# Designing a minibinder for the edge of a HicB family protein

An exposed beta strand poses a particular chemical problem. Its backbone offers hydrogen bonds, but water already satisfies them, so a binder must also suit the side chains around it. On this target, a HicB family protein from Lactobacillus, that means a surface where aromatic and aliphatic groups sit among many aspartates and glutamates.

Target sequence: MSLLTYKGYQGTIETEDDILFGEVLGLENTFISYEGKTLAELKQDFKAGIDDYLENCQLEHEKPECPNKDRAKI

Starting 72-residue minibinder: PPLSREEKRELIRELMEELRRVGEKYGARVVKIKEEEDGDLDMNIRHLERVIRRVEERGKESPVPSIYVNLN

Here is the predicted structure of the unmutated complex.
């Protein structure tokens, strides 16, 4: 199964009724959902959803959740 | 008969309210729904229905503290 990746977050690619959709994986306290009619649009919405989440975290003075830390750990 | 454009907009508003209620039921402190002015109403209705279903499914396992959805 292929995953979308952006800023260290991963998300699923699923299909229903000719629409692509998915959700960000690995977050215990956050649900981010996205969709698109094409893969390009899906990727755009995925990135937008993550950016909106990060923006809200900054506005609320909250630390964003960091999923899949092993992938980006140094 | 198919719903009119205005009926679809009303349905979207009702679904957004439902998502907020379901989110609160399962502990959501943040429910952010971003809507585009000229969005695809049919796609957005299905997206909201899917999100509501997923939040209920996930909420049965553990709290769902924040929810982010873009309606295009």
């Amino acid at each position: 199964m292929s995953l979308l990746t952006y800023k260290g977050y991963q998300g699923t690619i699923e299909t229903e009724d000719d629409i692509l959709f998915g959700e960000v994986l690995g977050l215990e306290n956050t649900f981010i959902s996205y969709e698109g009619k094409t893969l390009a649009e899906l990727k755009q919405d995925f990135k937008a959803g993550i950016d909106d989440y990060l923006e809200n975290c900054q506005l609320e003075h909250e630390k964003p959740e960091c999923p899949n830390k092993d992938r980006a750990k140094i | 008969p198919p719903l009119s454009r205005e009926e679809k907009r009303e349905l979207i508003r009702e679904l957004m309210e439902e998502l907020r209620r379901v989110g609160e039921k399962y502990g959501a402190r943040v429910v952010k729904i971003k809507e585009e002015e000229d969005g695809d109403l049919d796609m957005n209705i299905r997206h909201l229905e899917r999100v509501i279903r997923r939040v209920e499914e996930r909420g049965k396992e553990s709290p769902v503290p924040s929810i982010y959805v873009n309606l295009n």

All structures and binding effects described here are computed predictions, and none is a laboratory measurement.

In the starting model, the binder's second strand pairs with the target's backbone at Asn29, Phe31 and Ser33. Its second helix lies across the target's sheet, and its first strand runs near a target helix. A script chooses the mutations, building each variant on the best design so far, called the current lead.

## 1. Val51Thr

Val51, in the binder's second helix, rests against the target's Phe31. After Val51Thr, the binder is predicted to hold the target more loosely than the starting design does.

Threonine keeps the Phe31 contact and adds a hydrogen bond to the target's Ser33. That bond may not repay the cost of stripping water from a hydroxyl group beside an aromatic ring.

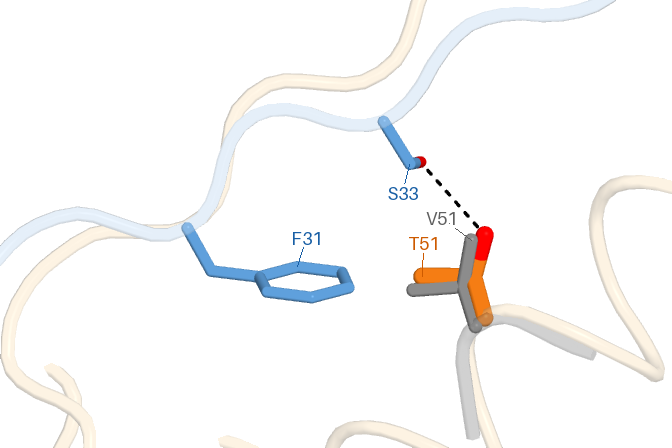
Val51Thr, with the old side chain in gray, the new one in orange, and the target's Phe31 and Ser33 in blue. Here and below, any dashes link polar atoms that lie close in one sampled model; the description keeps to bonds found in a majority of the models.

## 2. Arg58Asp

Farther along that helix, Arg58 hydrogen-bonds to the target's backbone at Leu27 and Thr30. Modelled binding by the Arg58Asp variant trails that of the current lead.

Aspartate makes no lasting contact, and the binder's Val55 comes away from the target's Phe31. A short, negative side chain is probably a poor match for backbone carbonyls on an acidic surface.

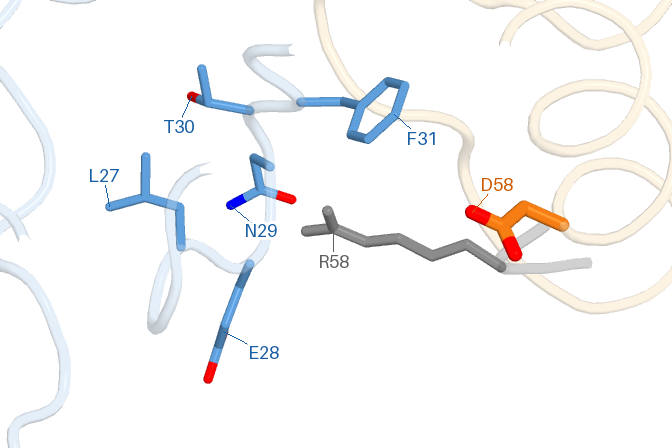
Arg58Asp beside the target's Leu27 through Phe31.

## 3. Arg58His

The same arginine, with its bonds to the target's backbone, now becomes histidine. Relative to the current lead, predicted binding deteriorates.

Histidine also finds no steady partner, and the binder's Val55 again leaves the target's Phe31. Since histidine is mostly neutral, negative charge cannot explain both results, and the lost contacts are a more likely common cause.

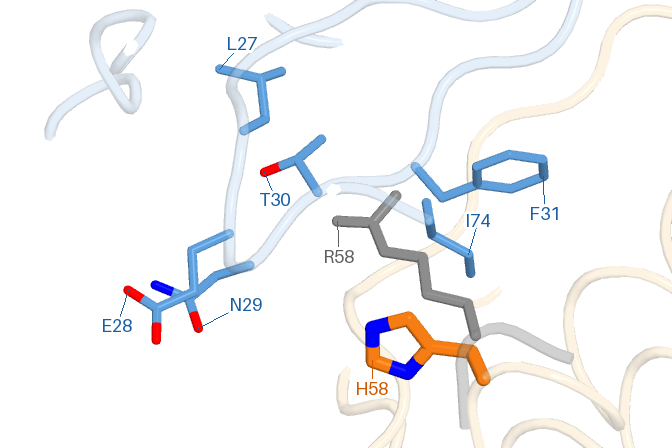
Arg58His with the target's Leu27 through Phe31 and Ile74.

## 4. Asn70Pro

Asn70, in the binder's second strand, hydrogen-bonds to the target's Asp52. Computed affinity after Asn70Pro stands far below that of the current lead.

Proline gives up that bond and sits against the target's Gly49. It also lacks an amide hydrogen and restricts backbone angles, so the size of the drop may reflect strain in the strand that pairs with the target.

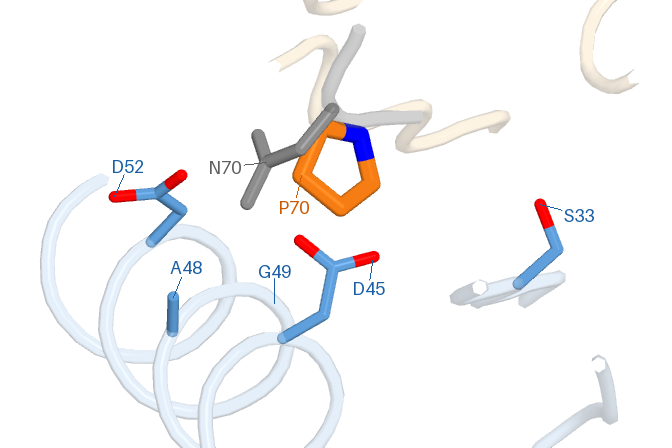
Asn70Pro near the target's Asp45, Gly49 and Asp52.

## 5. His47Asn

His47, in the binder's second helix, hydrogen-bonds to the target's Ser33 and Glu35 and lies against Tyr34 and Glu35. The His47Asn variant is expected to bind less strongly than the current lead.

Asparagine keeps the contacts with Glu35 but loses Ser33 and Tyr34. The smaller amide apparently cannot span this stretch of target strand as the ring does.

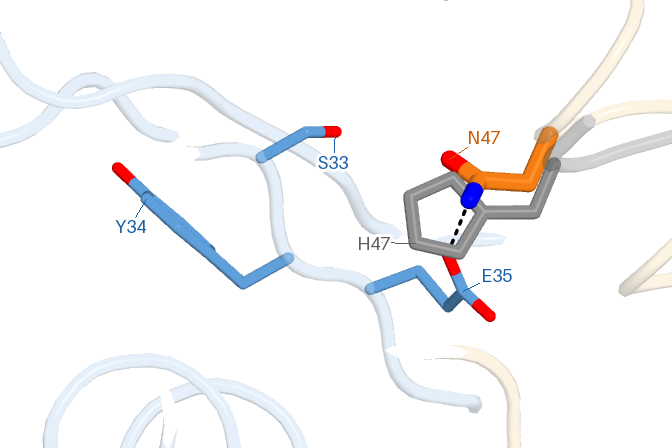
His47Asn against the target's Ser33, Tyr34 and Glu35.

## 6. Val30Phe

Val30, in the binder's first strand, only grazes the target's Asn56. With Val30Phe, the modelled complex comes out looser than that of the current lead.

Phenylalanine reaches the target's Glu60. A greasy ring offers a carboxylate little and may shield it from water, which could make the added contact a liability.

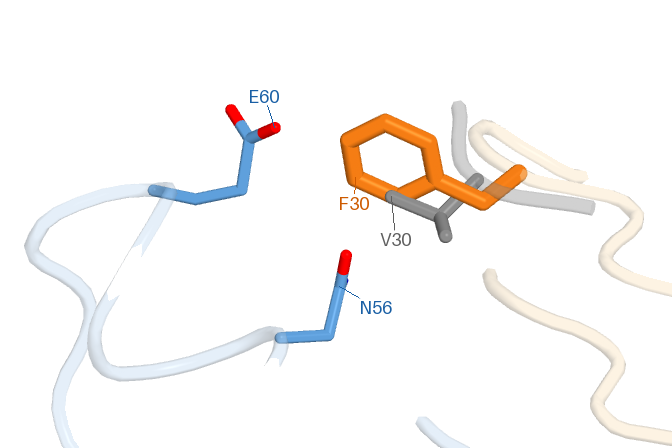
Val30Phe beside the target's Asn56 and Glu60.

## 7. Val30Lys

The same valine, at the fringe of the target's Asn56, becomes lysine. After Val30Lys, the binder is predicted to grip the target more tightly than the current lead does, and this variant takes its place.

Lysine forms a salt bridge with the target's Glu60. Phenylalanine reached that residue too, so complementary charge is the likely difference. The gain comes despite lost contacts elsewhere, including that of the binder's Val55 with the target's Phe31.

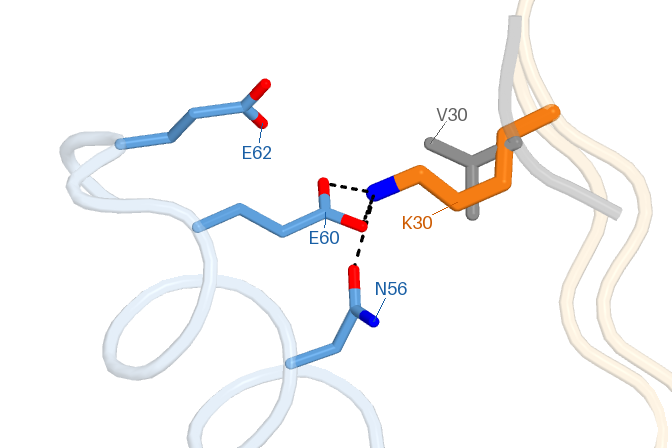
Val30Lys with the target's Asn56, Glu60 and Glu62.

## 8. Met43His

Met43, in the binder's second helix, nestles among the target's Ile19, Glu35, Gly36 and Lys37. Computed binding by the Met43His variant falls behind that of the current lead.

Histidine touches and hydrogen-bonds to Glu35 but abandons the rest of the patch. Flexible, nonpolar methionine probably follows this surface better than a rigid polar ring can.

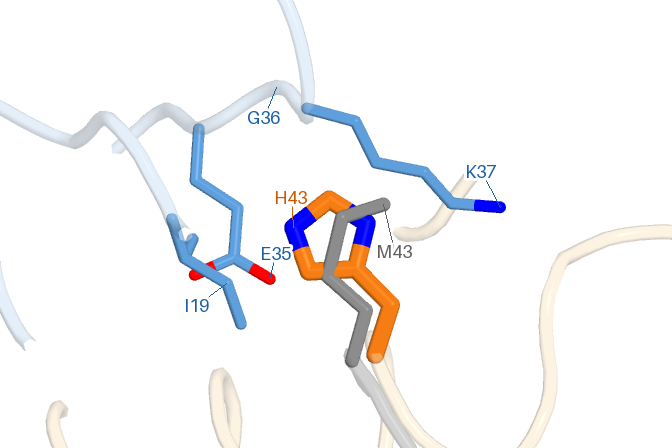
Met43His among the target's Ile19, Glu35, Gly36 and Lys37.

## 9. Pro65Glu

Pro65, in the loop before the binder's second strand, leans on the target's Asn29, Thr30 and Phe31. With Pro65Glu, predicted binding improves on the current lead, and the mutation is carried forward alongside Val30Lys.

Glutamate stays against Asn29 and adds a backbone-to-backbone hydrogen bond with it. The benefit plausibly comes from the amide hydrogen that proline lacks, more than from the charge. The binder's Val55 also regains its contact with the target's Phe31.

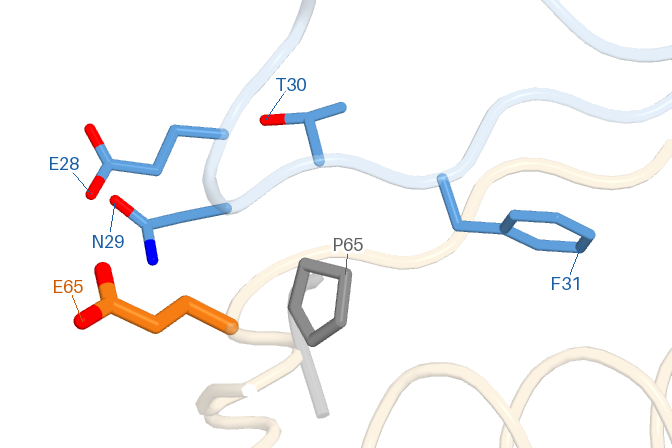
Pro65Glu alongside the target's Glu28 through Phe31.

## 10. His47Lys

The binder's His47, which lies along the target's Ser33, Tyr34 and Glu35, becomes lysine. Predicted affinity after His47Lys stands far below that of the current lead.

Lysine still touches Tyr34 and Glu35 and gains a salt bridge to the target's Asp45, but the hydrogen bonds to Ser33 and Glu35 vanish. Together with the asparagine result, this suggests that histidine's shape and bonding geometry matter more here than an extra charge pair.

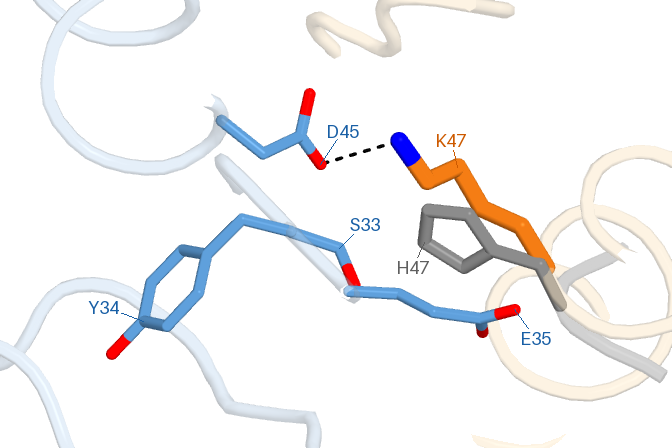
His47Lys with the target's Ser33, Tyr34, Glu35 and Asp45.

## 11. Pro63Phe

Pro63, in a binder loop, hydrogen-bonds through its backbone to the target's Asn29. The Pro63Phe variant is expected to bind less strongly than the current lead.

The bond disappears, and the new ring merely brushes the target's Glu28 and Asn29. This proline may hold the loop in a useful shape, so each proline deserves to be judged in its own setting.

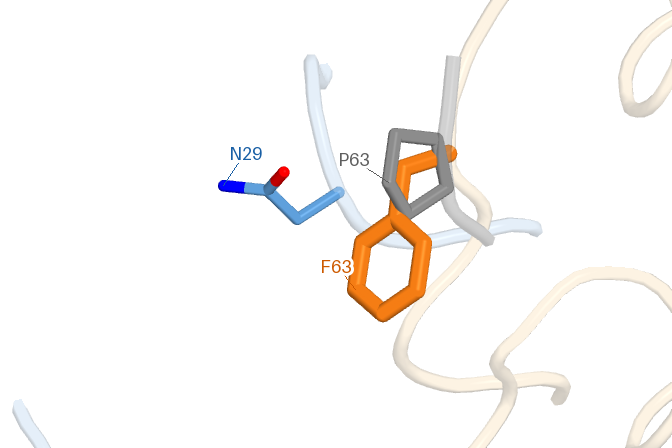
Pro63Phe near the target's Asn29.

## 12. Tyr68Leu

Tyr68, in the binder's second strand, pairs with the target's backbone at Phe31 and Ser33. Its side chain contacts the target's Thr30, Ile32, Asp52, Tyr53 and Asn56, hydrogen-bonding to the last. With Tyr68Leu, the modelled grip is looser than the current lead's.

Leucine preserves the backbone pairing and the packing against Ile32 and Tyr53, but loses the remaining contacts. Tyrosine seems to suit this mixed surface because it combines a broad ring with a polar tip.

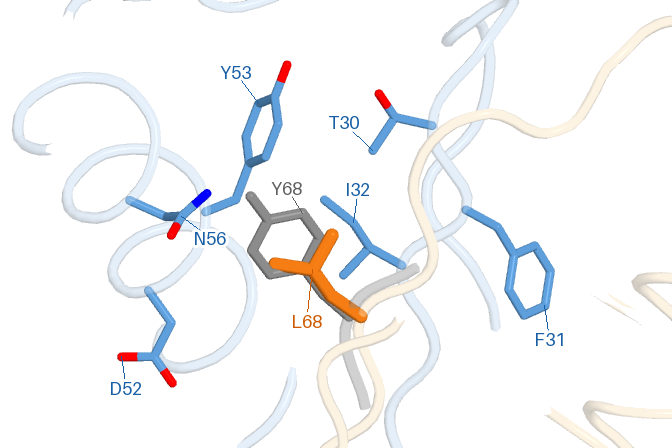
Tyr68Leu among the target's Thr30, Phe31, Ile32, Asp52, Tyr53 and Asn56.

## 13. Arg58Leu

In the current lead, the binder's Arg58 touches the target's Phe31 as well as bonding to the backbone of Leu27 and Thr30. After Arg58Leu, the binder is predicted to hold on about as tightly as before, and arginine stays.

Leucine loses the hydrogen bonds but keeps the Phe31 contact, which neither aspartate nor histidine made. Nonpolar packing may therefore be enough here, although those earlier variants were built on a different lead.

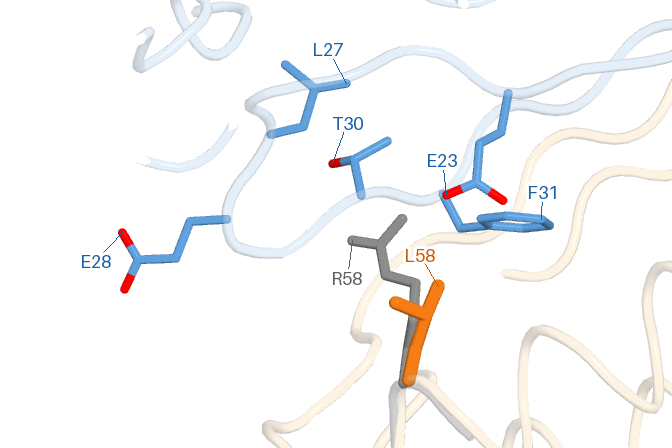
Arg58Leu with the target's Glu23, Leu27, Thr30 and Phe31.

## 14. Lys32His

Lys32, in the binder's first strand, makes only glancing contact with the target's Asn56. Computed binding by the Lys32His variant resembles that of the current lead, which is retained.

Histidine just skims the target's Asp52 and Asn56. Neither side chain engages closely, which probably explains why the swap matters little.

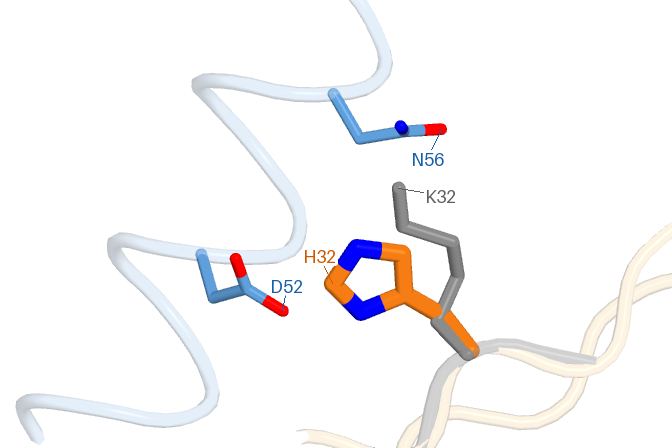
Lys32His near the target's Asp52 and Asn56.

## 15. Lys30Glu, His47Tyr, Val55Ile and Tyr68Leu

The binder's Lys30 now bonds to the target's Asn56, Glu60 and Glu62. Its His47 spans the target's Ser33 to Glu35, its Val55 meets the target's Phe31 from the second helix, and its Tyr68 reaches from the target's strand to the helix. With all four mutated, predicted binding deteriorates relative to the current lead.

Glu30 keeps a hydrogen bond to the target's Asn56 but puts negative charge near Glu60. Tyr47 contacts the target's strand and Phe21, Ile55 stays on the target's Phe31, and Leu68 keeps its backbone pairing but packs only against the target's Tyr53. Repulsion and the lost tyrosine are plausible causes, though only Tyr68Leu has been tested alone.

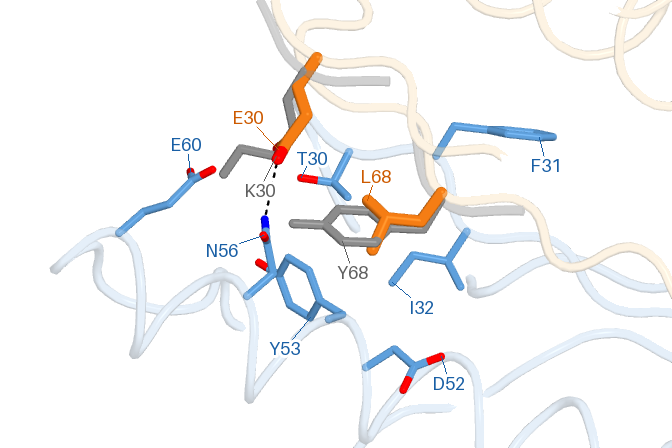
Tyr68Leu and Lys30Glu with the target's Ile32, Tyr53, Asn56 and Glu60.

## 16. Glu14Arg, Arg29Tyr, Val64Ile and Ser66Gln

Glu14, in the binder's first helix, has no regular target partner. In the binder's loops, Arg29 forms a salt bridge with the target's Glu62, and Val64 lightly touches the target's Asn29 and Phe31. Ser66, in the second strand, pairs with the backbone of those last two residues and rests on the target's Thr30. Computed affinity after the four mutations stands above that of the current lead, and all are carried forward.

Arg14 makes no steady contact, Tyr29 only brushes the target's Glu62, Ile64 remains peripheral, and Gln66 keeps just the backbone pairing. Elsewhere, the binder's Arg58 gains a salt bridge to the target's Glu23. These contacts do not clearly explain the gain, and no single mutation can be credited.

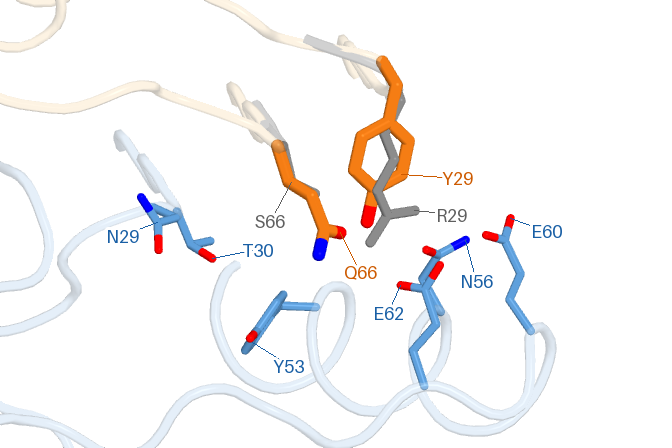
Ser66Gln and Arg29Tyr with the target's Asn29, Thr30, Glu60 and Glu62.

## 17. Arg46Asn, Val55Ile, Tyr68Val and Asn72Asp

Arg46, in the binder's second helix, forms a salt bridge with the target's Asp17, and the terminal Asn72 bonds to the target's Glu35 and Asp45. They change together with Val55, on the target's Phe31, and Tyr68, between the target's strand and helix. This variant is expected to bind far less strongly than the current lead.

Asn46 loses the salt bridge, Val68 no longer reaches the target's Thr30 or Asn56, and Asp72 sits near the like-charged Asp45 of the target. Ile55 keeps its packing. Several penalties probably add up, but their shares cannot be separated.

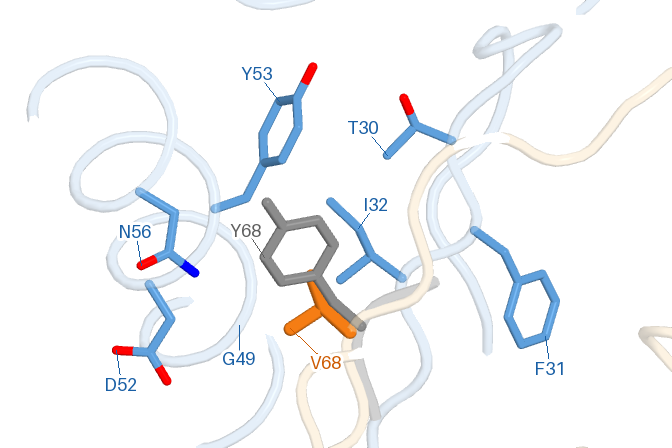
Tyr68Val among the target's Thr30, Ile32, Tyr53 and Asn56.

## 18. Lys30Arg, Arg46Lys, Arg50Val and Tyr68Met

The binder's Lys30 pairs with the target's Glu60 and Glu62, and its Arg46 with the target's Asp17. Arg50, in the second helix, lies on the target's Phe21, while Tyr68 contacts the target's Thr30, Ile32, Tyr53 and Asn56. With all four replaced, predicted binding is far looser than the current lead's.

The variant has no reliably modelled position on the target, so its contacts cannot be read. Two swaps conserve charge, which may point toward positions 50 and 68, but the cause remains unresolved.

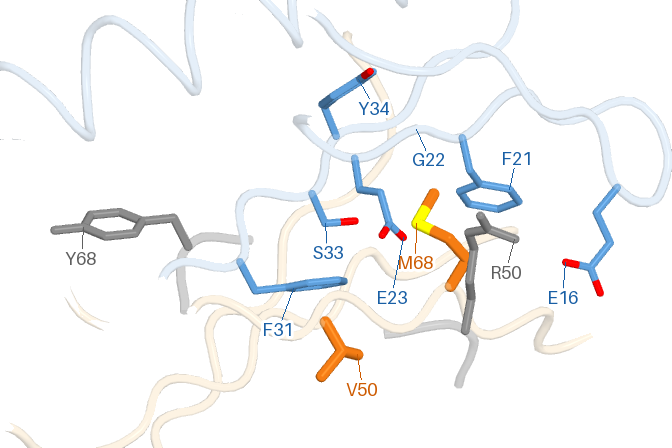
Tyr68Met and Arg50Val, laid onto the earlier design's pose, with the target's Glu16, Phe21, Glu23, Phe31 and Ser33.

## The resulting design

The best design is variant 16, which is predicted to bind far better than the start. It carries Val30Lys and Pro65Glu, plus the jointly introduced Glu14Arg, Arg29Tyr, Val64Ile and Ser66Gln, and its interface is modelled with confidence.

Final sequence: PPLSREEKRELIRRLMEELRRVGEKYGAYKVKIKEEEDGDLDMNIRHLERVIRRVEERGKESPIEQIYVNLN

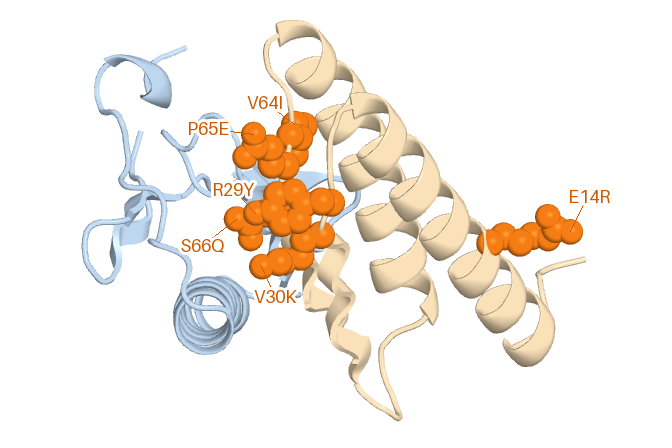
The whole final complex, with the target in pale blue, the binder in pale orange, and side chains that differ from the start as orange spheres.

## What this target wants from a binder

The predictions favor a binder that extends the target's sheet. Binder positions 65, 66 and 68 pair with the target's backbone at Asn29, Phe31 and Ser33. Proline is disfavored at 65 and especially at 70, although it does better than phenylalanine at loop position 63.

Around that pairing, the preferred binder side chains are tyrosine at 68, reaching across to the target's helix, and histidine at 47, bonding to the target's Ser33 and Glu35. Nonpolar packing suits Met43 near the target's Ile19 and Val51 on the target's Phe31. Position 58 accepts arginine or leucine, both of which touch that same ring.

At the acidic rim, the models favor lysine at binder position 30, facing the target's Glu60 and Glu62. The final binder also retains salt bridges from Lys34, Arg46 and Arg54, though none is tested alone. The predictions argue against an aromatic ring at position 30 and, more tentatively, against acids at 30 or 72. They also warn against trading a well-fitted side chain for a new polar bond, since the extra hydrogen bonds at 43 and 51 and the salt bridge at 47 all come with weaker predicted binding.